The target, an SHSP domain-containing protein from Pseudomonadota: MSSRDLTMWMWAEACRLLEQAERRHRQFFRLGDLGGAQLAWEPPVDIFEDEGGILIVVALPGVPAERIEVSIDARTVVVRARRQIPFGARSVAIHRLEIPHGYFERRIQLPATQLELGARELIDGCLILSMRKVR

The starting binder, a 121-residue nanobody: EVQLVESGGGVVQPGGSLRLSCAASGFSSPPSFMYWYRQAAGIERELIARIAGGILTTYVDSVKGRFTISRDNSENTMYLQMNSLRAEDTGLYYCAALPDGSGKIGAEKYWGQGTLVTVSS

Predicted starting complex, target first:
């Protein structure tokens, strides 16, 4: 086995291990697609369904409504948001900074085929979206 | 035209029960998010219960376990079952709804005119 072959094998194994680690963290905020155009956090999501529709809950702590965008493309709901650090130009000491800030994006594939956008509301740091089943 | 009409208010003794109804009409689709608010004399209107998509219900602590919000199968009528009523539950009860399809978070709610609930011995 050439040294180039061993290097390629090691890179492939490292990528596989990183993928496994990411799967274990799916219930938390995580970095999105690093190969995309913009680095963004992927907020956690809950999705509920009953006979009448789908309810989507997206964790967006500290994000004001005017910085949340929701779009629908075919069967995919895309939520984009931006959170700024709350203490702007003031001089402060940071003891801990763990709540994600910057850009957020989550793509949510919908299971139903005929859905209309219902209402949306920001409640207790969560975006709540309703999708109504048509027919 | 869009209308929300509350009914079921009245006078009841402490410990009693009332069931409020809110009939929604004029919407192109039944509103996904509907609310009950309460206003006591001299106080700002407060949210007491919310139902989202027939799935999530939320209550303020003072009514939790005593009040139940629900909606009929057509989703055009919302109810508030009020049990174990107390004197502090006295006030005007308003139905509110968020219009579907408006697109914006924080859209203005539509409001009913209110129904009076009086709890007195």
């Amino acid at each position: 086995m050439s040294s180039r072959d061993l290097t390629m094998w090691m890179w492939a194994e490292a990528c596989r291990l990183l993928e496994q680690a990411e799967r274990r963290h799916r219930q938390f905020f995580r970095l999105g697609d690093l190969g995309g155009a913009q680095l963004a956090w992927e907020p956690p999501v809950d999705i509920f369904e009953d006979e009448g529709g789908i309810l989507i809950v997206v964790a967006l702590p500290g994000v004001p409504a005017e910085r949340i965008e929701v779009s629908i493309d075919a069967r995919t709901v895309v939520v984009r948001a931006r959170r700024q650090i709350p203490f702007g130009a003031r001089s402060v000491a940071i003891h801990r900074l763990e709540i994600p800030h910057g850009y957020f994006e989550r793509r949510i594939q919908l299971p139903a085929t005929q859905l209309e956008l219902g209402a949306r509301e920001l409640i207790d740091g969560c975006l709540i979206l309703s999708m109504r089943k048509v027919r | 035209e869009v209308q929300l009409v509350e009914s079921g208010g009245g006078v009841v003794q402490p410990g009693g029960s009332l069931r409020l109804s809110c009939a929604a009409s004029g919407f192109s689709s039944p509103p996904s998010f509907m609310y009950w608010y309460r206003q006591a004399a001299g106080i700002e209107r407060e949210l007491i219960a919310r139902i989202a998509g027939g799935i999530l219900t939320t209550y303020v602590d003072s009514v939790k376990g005593r009040f139940t919000i629900s909606r009929d199968n057509s989703e055009n009528t919302m109810y508030l079952q009020m049990n174990s009523l107390r004197a502090e539950d006295t006030g005007l009860y308003y139905c509110a709804a968020l219009p579907d399809g408006s697109g914006k978070i924080g859209a203005e709610k539509y409001w009913g005119q209110g129904t009076l609930v009086t709890v007195s011995s």

The site lies mostly on the target's β-strands. Target Leu55 and Ile128 form a hydrophobic patch, with Phe48, Asp50, Glu121, Ile123, Ser130 and Arg132 around it. The binder's CDR2 covers the target Leu55 side, CDR1 reaches from target Glu121 to Arg132, and CDR3 runs beside target Gly118. Numbering is sequential along each chain, with no antibody scheme. All structures and outcomes here are computed predictions, untested by experiment.

## Trial 1: G53P

Binder Gly53, in CDR2, only grazes target Asp50. The predicted effect of G53P on binding is negative. The variant has no reliable modelled pose; proline may restrict the loop's backbone unfavorably.

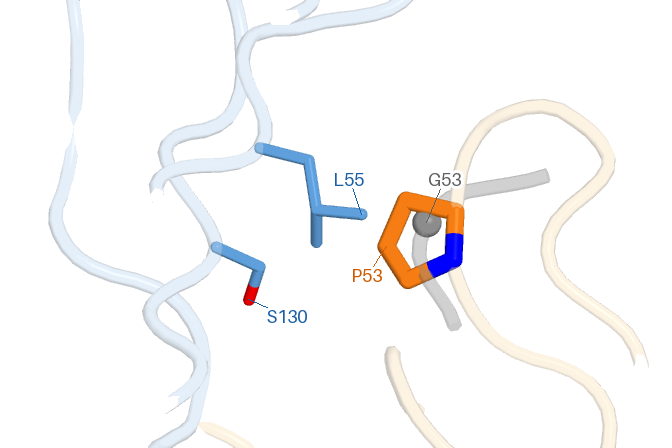
G53P near target Leu55 and Ser130, with the old side chain gray, the new one orange and target residues blue. Only one of the repeated predictions is pictured each time, with dashes for its possible hydrogen bonds; the text follows the consensus of the predictions, so the two can differ.

## Trial 2: P30D

Binder Pro30, in CDR1, hydrogen-bonds through its backbone to target Arg132. Against the running best, P30D keeps predicted affinity at baseline and is not retained. Asp30 merely brushes that arginine, forming no salt bridge despite their opposite charges.

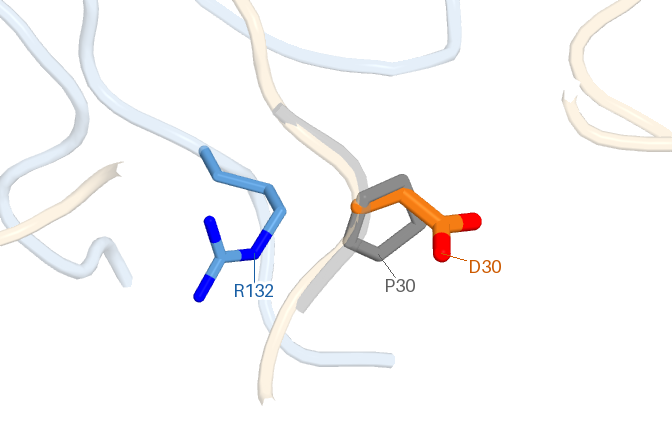
P30D beside target Arg132.

## Trial 3: A52F

Binder Ala52, in CDR2, rests against target Leu55. Variant A52F has higher predicted affinity and becomes the running best. Phe52 reaches both target Leu55 and Ile128, while binder Phe33 and Ile55 gain contacts and Ser32 loses its hydrogen bond to target Arg132. The ring probably covers hydrophobic surface that alanine leaves open.

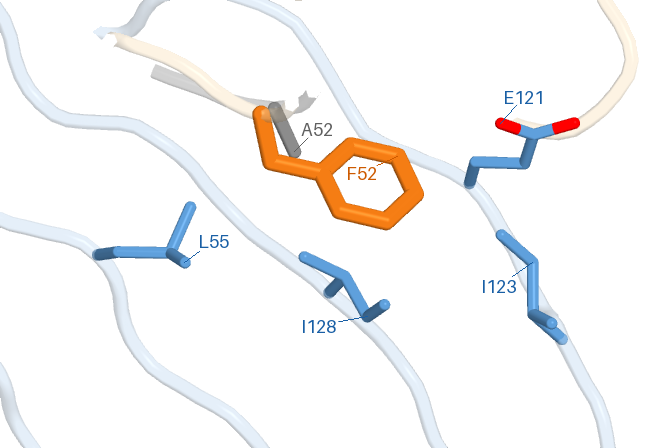
A52F with target Leu55, Glu121, Ile123 and Ile128.

## Trial 4: P30S

In the running best, binder Pro30 has no persistent target contact. Swapping in serine is expected to leave an equally good binder, and proline stays. Ser30 only skims target Arg132, suggesting that this side chain matters little.

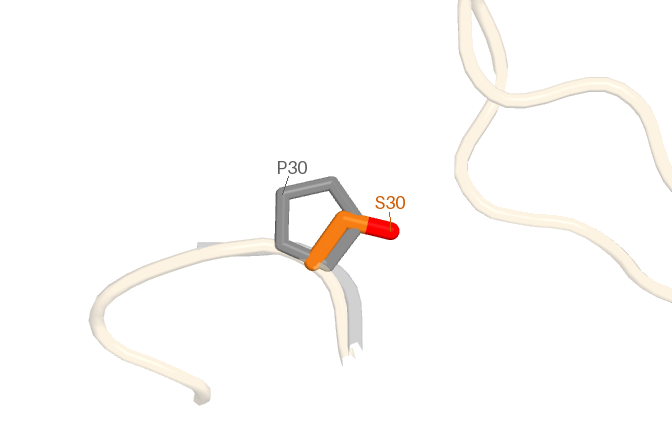
P30S, with the old binder overlaid on the new pose and no target residue close enough to draw.

## Trial 5: S29K/I55Y/S102H

Binder Ser29 hydrogen-bonds to target Arg132, binder Ile55 lies against target Phe48, Glu49, Asp50 and Leu55, and binder Ser102 grazes target Leu117 and Arg120. With S29K/I55Y/S102H made, the binder is predicted to bind worse, and the swaps are dropped.

Lys29 gains a salt bridge to target Glu116 but lacks the serine's hydrogen bond, Tyr55 misses target Glu49, and His102 remains peripheral. Binder Glu75 also comes near the like-charged target Asp50. No single swap can be blamed.

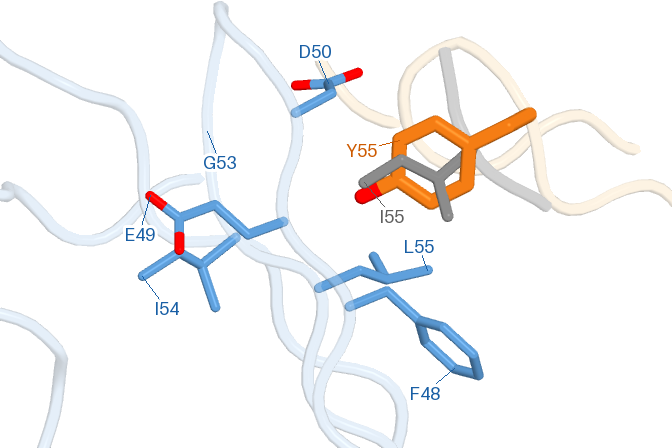
I55Y among target Phe48, Glu49, Asp50 and Leu55.

## Trial 6: I55A

This swap shortens binder Ile55, which spans target Phe48, Glu49, Asp50 and Leu55. The prediction is that I55A may make binding less potent, so isoleucine stays. Ala55 keeps only a faint touch on target Asp50, and binder Gly103 loses a backbone hydrogen bond to target Arg120. A methyl group is probably too small for this surface.

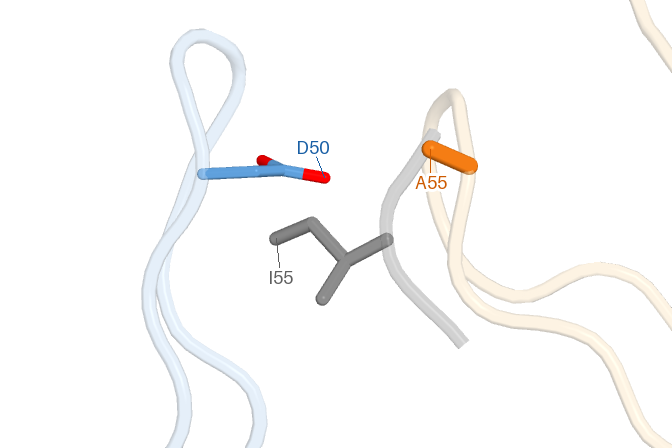
I55A near target Asp50, with the old binder overlaid on the new pose.

## Trial 7: I55F

The same isoleucine, with the same neighbors, now becomes aromatic. The computed effect of I55F is neutral, leaving the running best unchanged. Phe55 contacts target Phe48, Asp50 and Leu55. Hydrophobic bulk seems to be what counts, whether branched or ring-shaped.

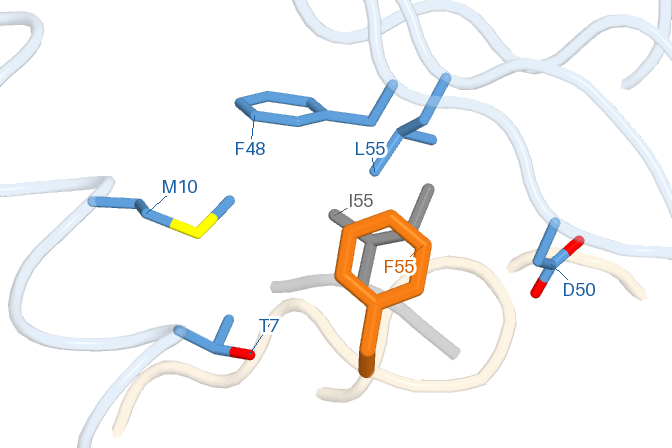
I55F with target Thr7, Met10, Phe48, Asp50 and Leu55, the old binder overlaid on the new pose.

## Trial 8: Y35I

Binder Tyr35, in CDR1, lies against target Glu121 and hydrogen-bonds to it. With the running best as the baseline, Y35I sharply lowers predicted affinity and is discarded. No dependable pose emerges. Isoleucine has neither tyrosine's reach nor a donor for the carboxylate, which plausibly explains the loss.

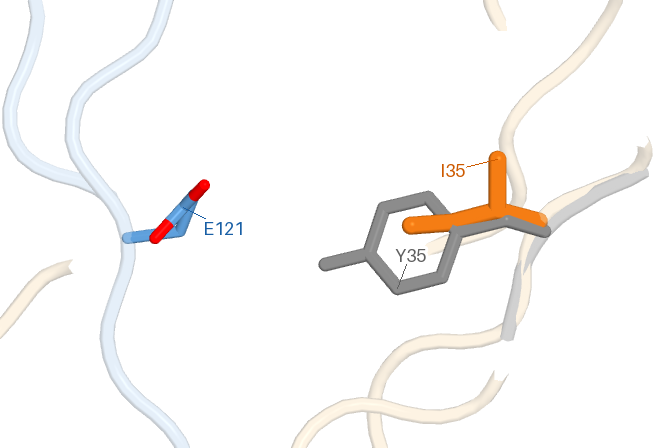
Y35I beside target Glu121.

## Trial 9: G53L

Binder Gly53 now makes no lasting contact with the target. Variant G53L shows higher modelled affinity and becomes the running best, alongside A52F. Leu53 settles against target Gly53, Ile54, Leu55 and Ser130. The added packing apparently outweighs new like-charge approaches, binder Arg71 to target Arg132 and binder Glu75 to target Asp50.

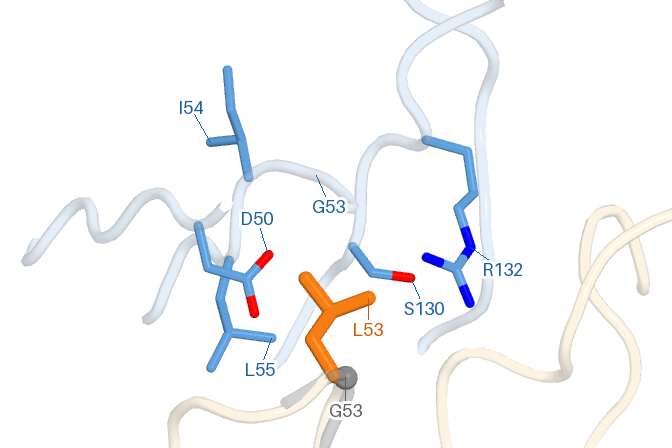
G53L with target Gly53, Ile54, Leu55 and Ser130.

## Trial 10: L53N

Binder Leu53, covering target Gly53 through Leu55 and Ser130, gives way to a polar residue of similar size. Swapping in asparagine is expected to leave a weaker binder, so leucine stays. Asn53 hydrogen-bonds to target Ser130, which seems poor compensation for the lost nonpolar contact.

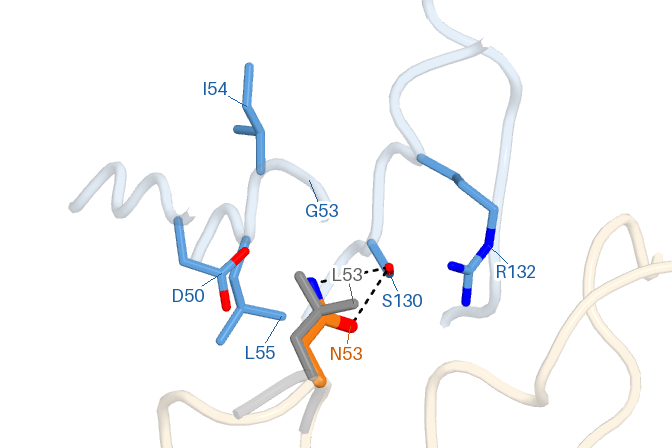
L53N with target Gly53, Ile54, Leu55 and Ser130.

## Trial 11: Y35F/L98F/G103Y

Binder Tyr35 hydrogen-bonds to target Glu121, binder Leu98 brushes target Ala119 through Glu121, and the backbone of binder Gly103 hydrogen-bonds to target Arg120. If Y35F/L98F/G103Y is made, predicted binding is far worse, and the set is dropped.

The variant cannot be placed with confidence. The missing hydroxyl at position 35 or crowding in CDR3 could be responsible, but this trial cannot separate them.

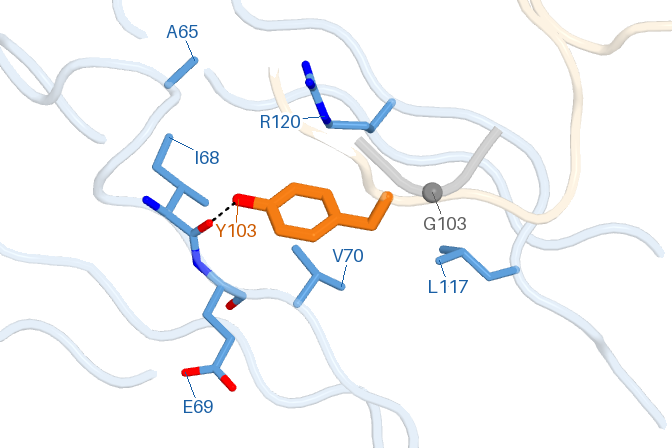
G103Y with target Ala65, Ile68, Glu69, Val70, Leu117 and Arg120.

## Trial 12: L53K

This swap puts a charge where binder Leu53 meets target Gly53, Ile54, Leu55 and Ser130. As modelled, L53K may render the binder less potent, and it is not kept. Lys53 forms a salt bridge with target Asp50 and retains much of the packing, but misses target Ile54. Binder Ile55 also loses target Glu49 and Asp50. Again, a polar interaction appears not to repay lost packing.

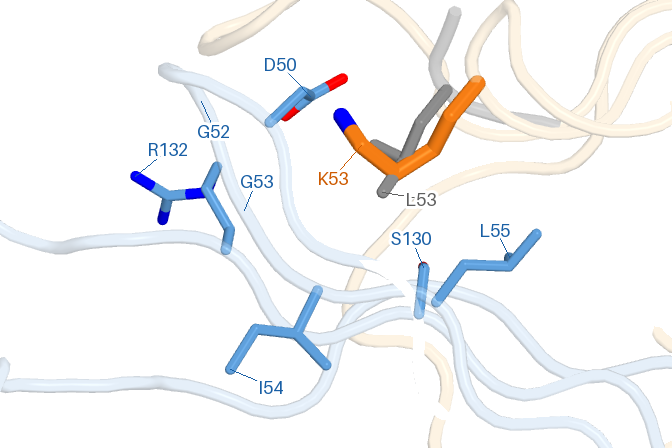
L53K with target Asp50, Gly53, Ile54, Leu55 and Ser130.

## Trial 13: S32L/L53G/K104R

Binder Ser32 hydrogen-bonds to target Ser130, binder Leu53 covers the patch beside it, and binder Lys104 grazes target Arg120. The predicted effect of S32L/L53G/K104R is strongly negative, and the running best stands.

There is no trustworthy pose to inspect. Losing leucine probably contributes, but earlier designs dock with glycine there, so the other swaps may add to the damage.

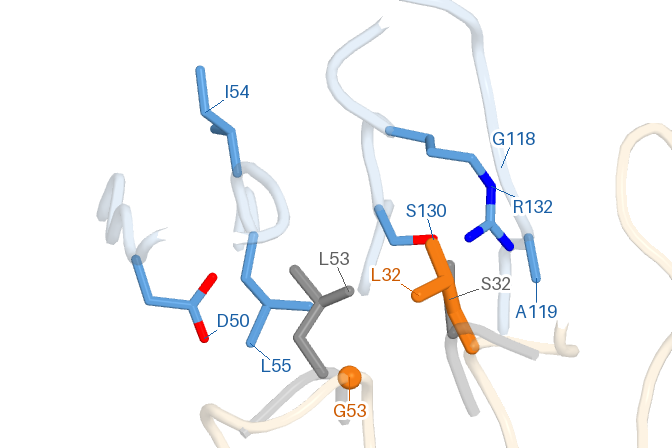
L53G and S32L with target Asp50, Ile54, Leu55, Ala119, Ser130 and Arg132.

## Trial 14: P30F/G54N/I105N

Binder Pro30 makes a backbone hydrogen bond to target Arg132, binder Gly54 skims target Asp50, and binder Ile105 sits against target Ala65, Ile68, Arg120, Glu121 and Leu127. P30F/G54N/I105N raises predicted affinity over the running best and replaces it.

Phe30 keeps the backbone bond, Asn54 adds one to target Asp50, and Asn105 scarcely reaches target Arg120. Binder Phe52, Leu98 and Asp100 gain packing on target Glu121, Ala119 and Arg132, respectively, while binder Glu75 loses its salt bridge to that arginine. With gains and losses so mixed, the contacts do not clearly explain the result, and no swap earns individual credit.

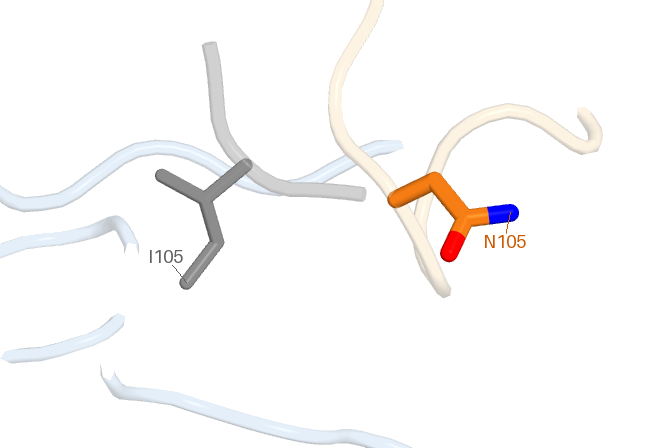
I105N, with the old binder overlaid on the new pose and no target residue near enough to draw.

## Trial 15: F33K

Binder Phe33, in CDR1, touches target Leu55, Ala119 through Glu121, and Ile128 through Ser130. Variant F33K has much lower computed affinity than the running best and is rejected. Lys33 forms a salt bridge with target Glu121 and still meets Ala119, but the other contacts vanish, and binder Tyr35 loses its hold on the glutamate. Lysine likely both uncovers the hydrophobic patch and competes with the tyrosine.

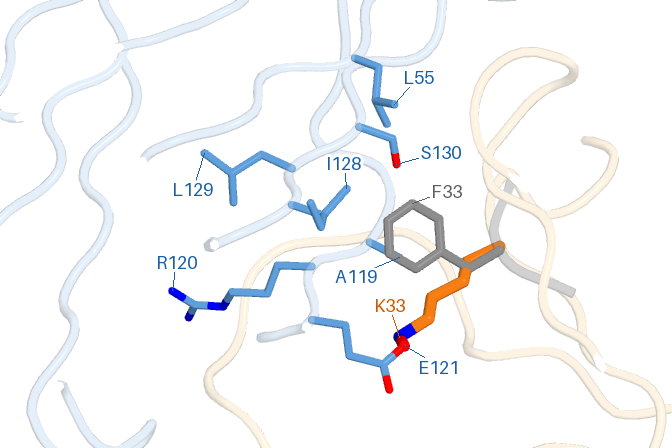
F33K with target Leu55, Ala119 through Glu121, and Ile128 through Ser130.

## Trial 16: Y35K

Binder Tyr35 still rests on target Glu121 and hydrogen-bonds to it. Swapping in lysine is predicted to leave a weaker binder, so tyrosine stays. Lys35 forms a salt bridge with the glutamate without packing against it, and CDR3 loses contacts along target Leu117 through Ala119. Charge pairing seems only a partial substitute for the ring and hydroxyl.

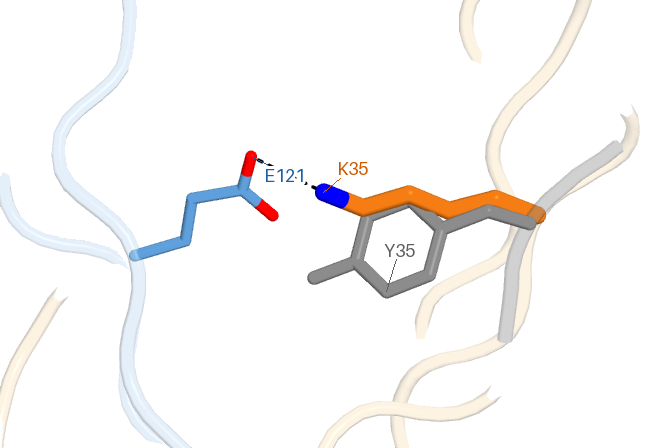
Y35K beside target Glu121.

## The best design and what the target favors

The best design comes from trial 14 and carries P30F/A52F/G53L/G54N/I105N. It has a confidently modelled interface and is predicted to bind far better than the start.

Its sequence: EVQLVESGGGVVQPGGSLRLSCAASGFSSFPSFMYWYRQAAGIERELIARIFLNILTTYVDSVKGRFTISRDNSENTMYLQMNSLRAEDTGLYYCAALPDGSGKNGAEKYWGQGTLVTVSS

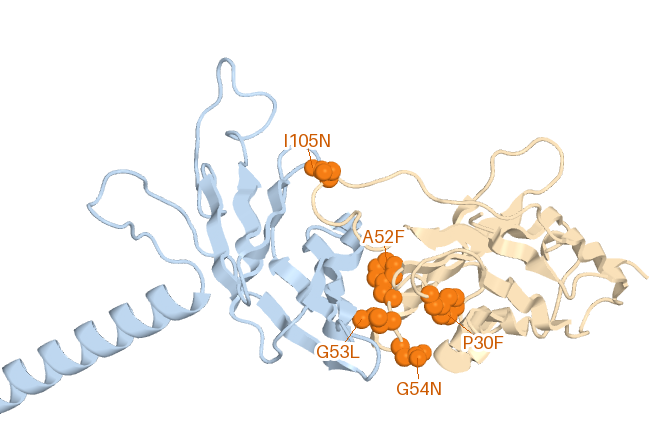
The final complex, with the target pale blue, the binder pale orange and side chains that differ from the start as orange spheres.

The predictions favor broad hydrophobic cover around target Leu55 and Ile128. On the binder, that means phenylalanine at 33 and 52, leucine at 53, and isoleucine or phenylalanine at 55. They also favor binder Tyr35, which offers target Glu121 both packing and a hydrogen bond.

Around this core, the final model has binder Ser32 hydrogen-bonded to target Ser130, binder Asp100 paired with target Arg132, and the backbone of binder residues 101 to 103 bonded to target Gly118, though no trial isolates these contacts. Binder position 30 appears tolerant, while Phe30, Asn54 and Asn105 are supported only as a set.

The predictions disfavor proline at binder position 53, alanine at 55 and isoleucine at 35. They also disfavor trading packing at 33, 35 or 53 for a new polar interaction: the salt bridge or hydrogen bond forms in the model, yet predicted binding falls each time.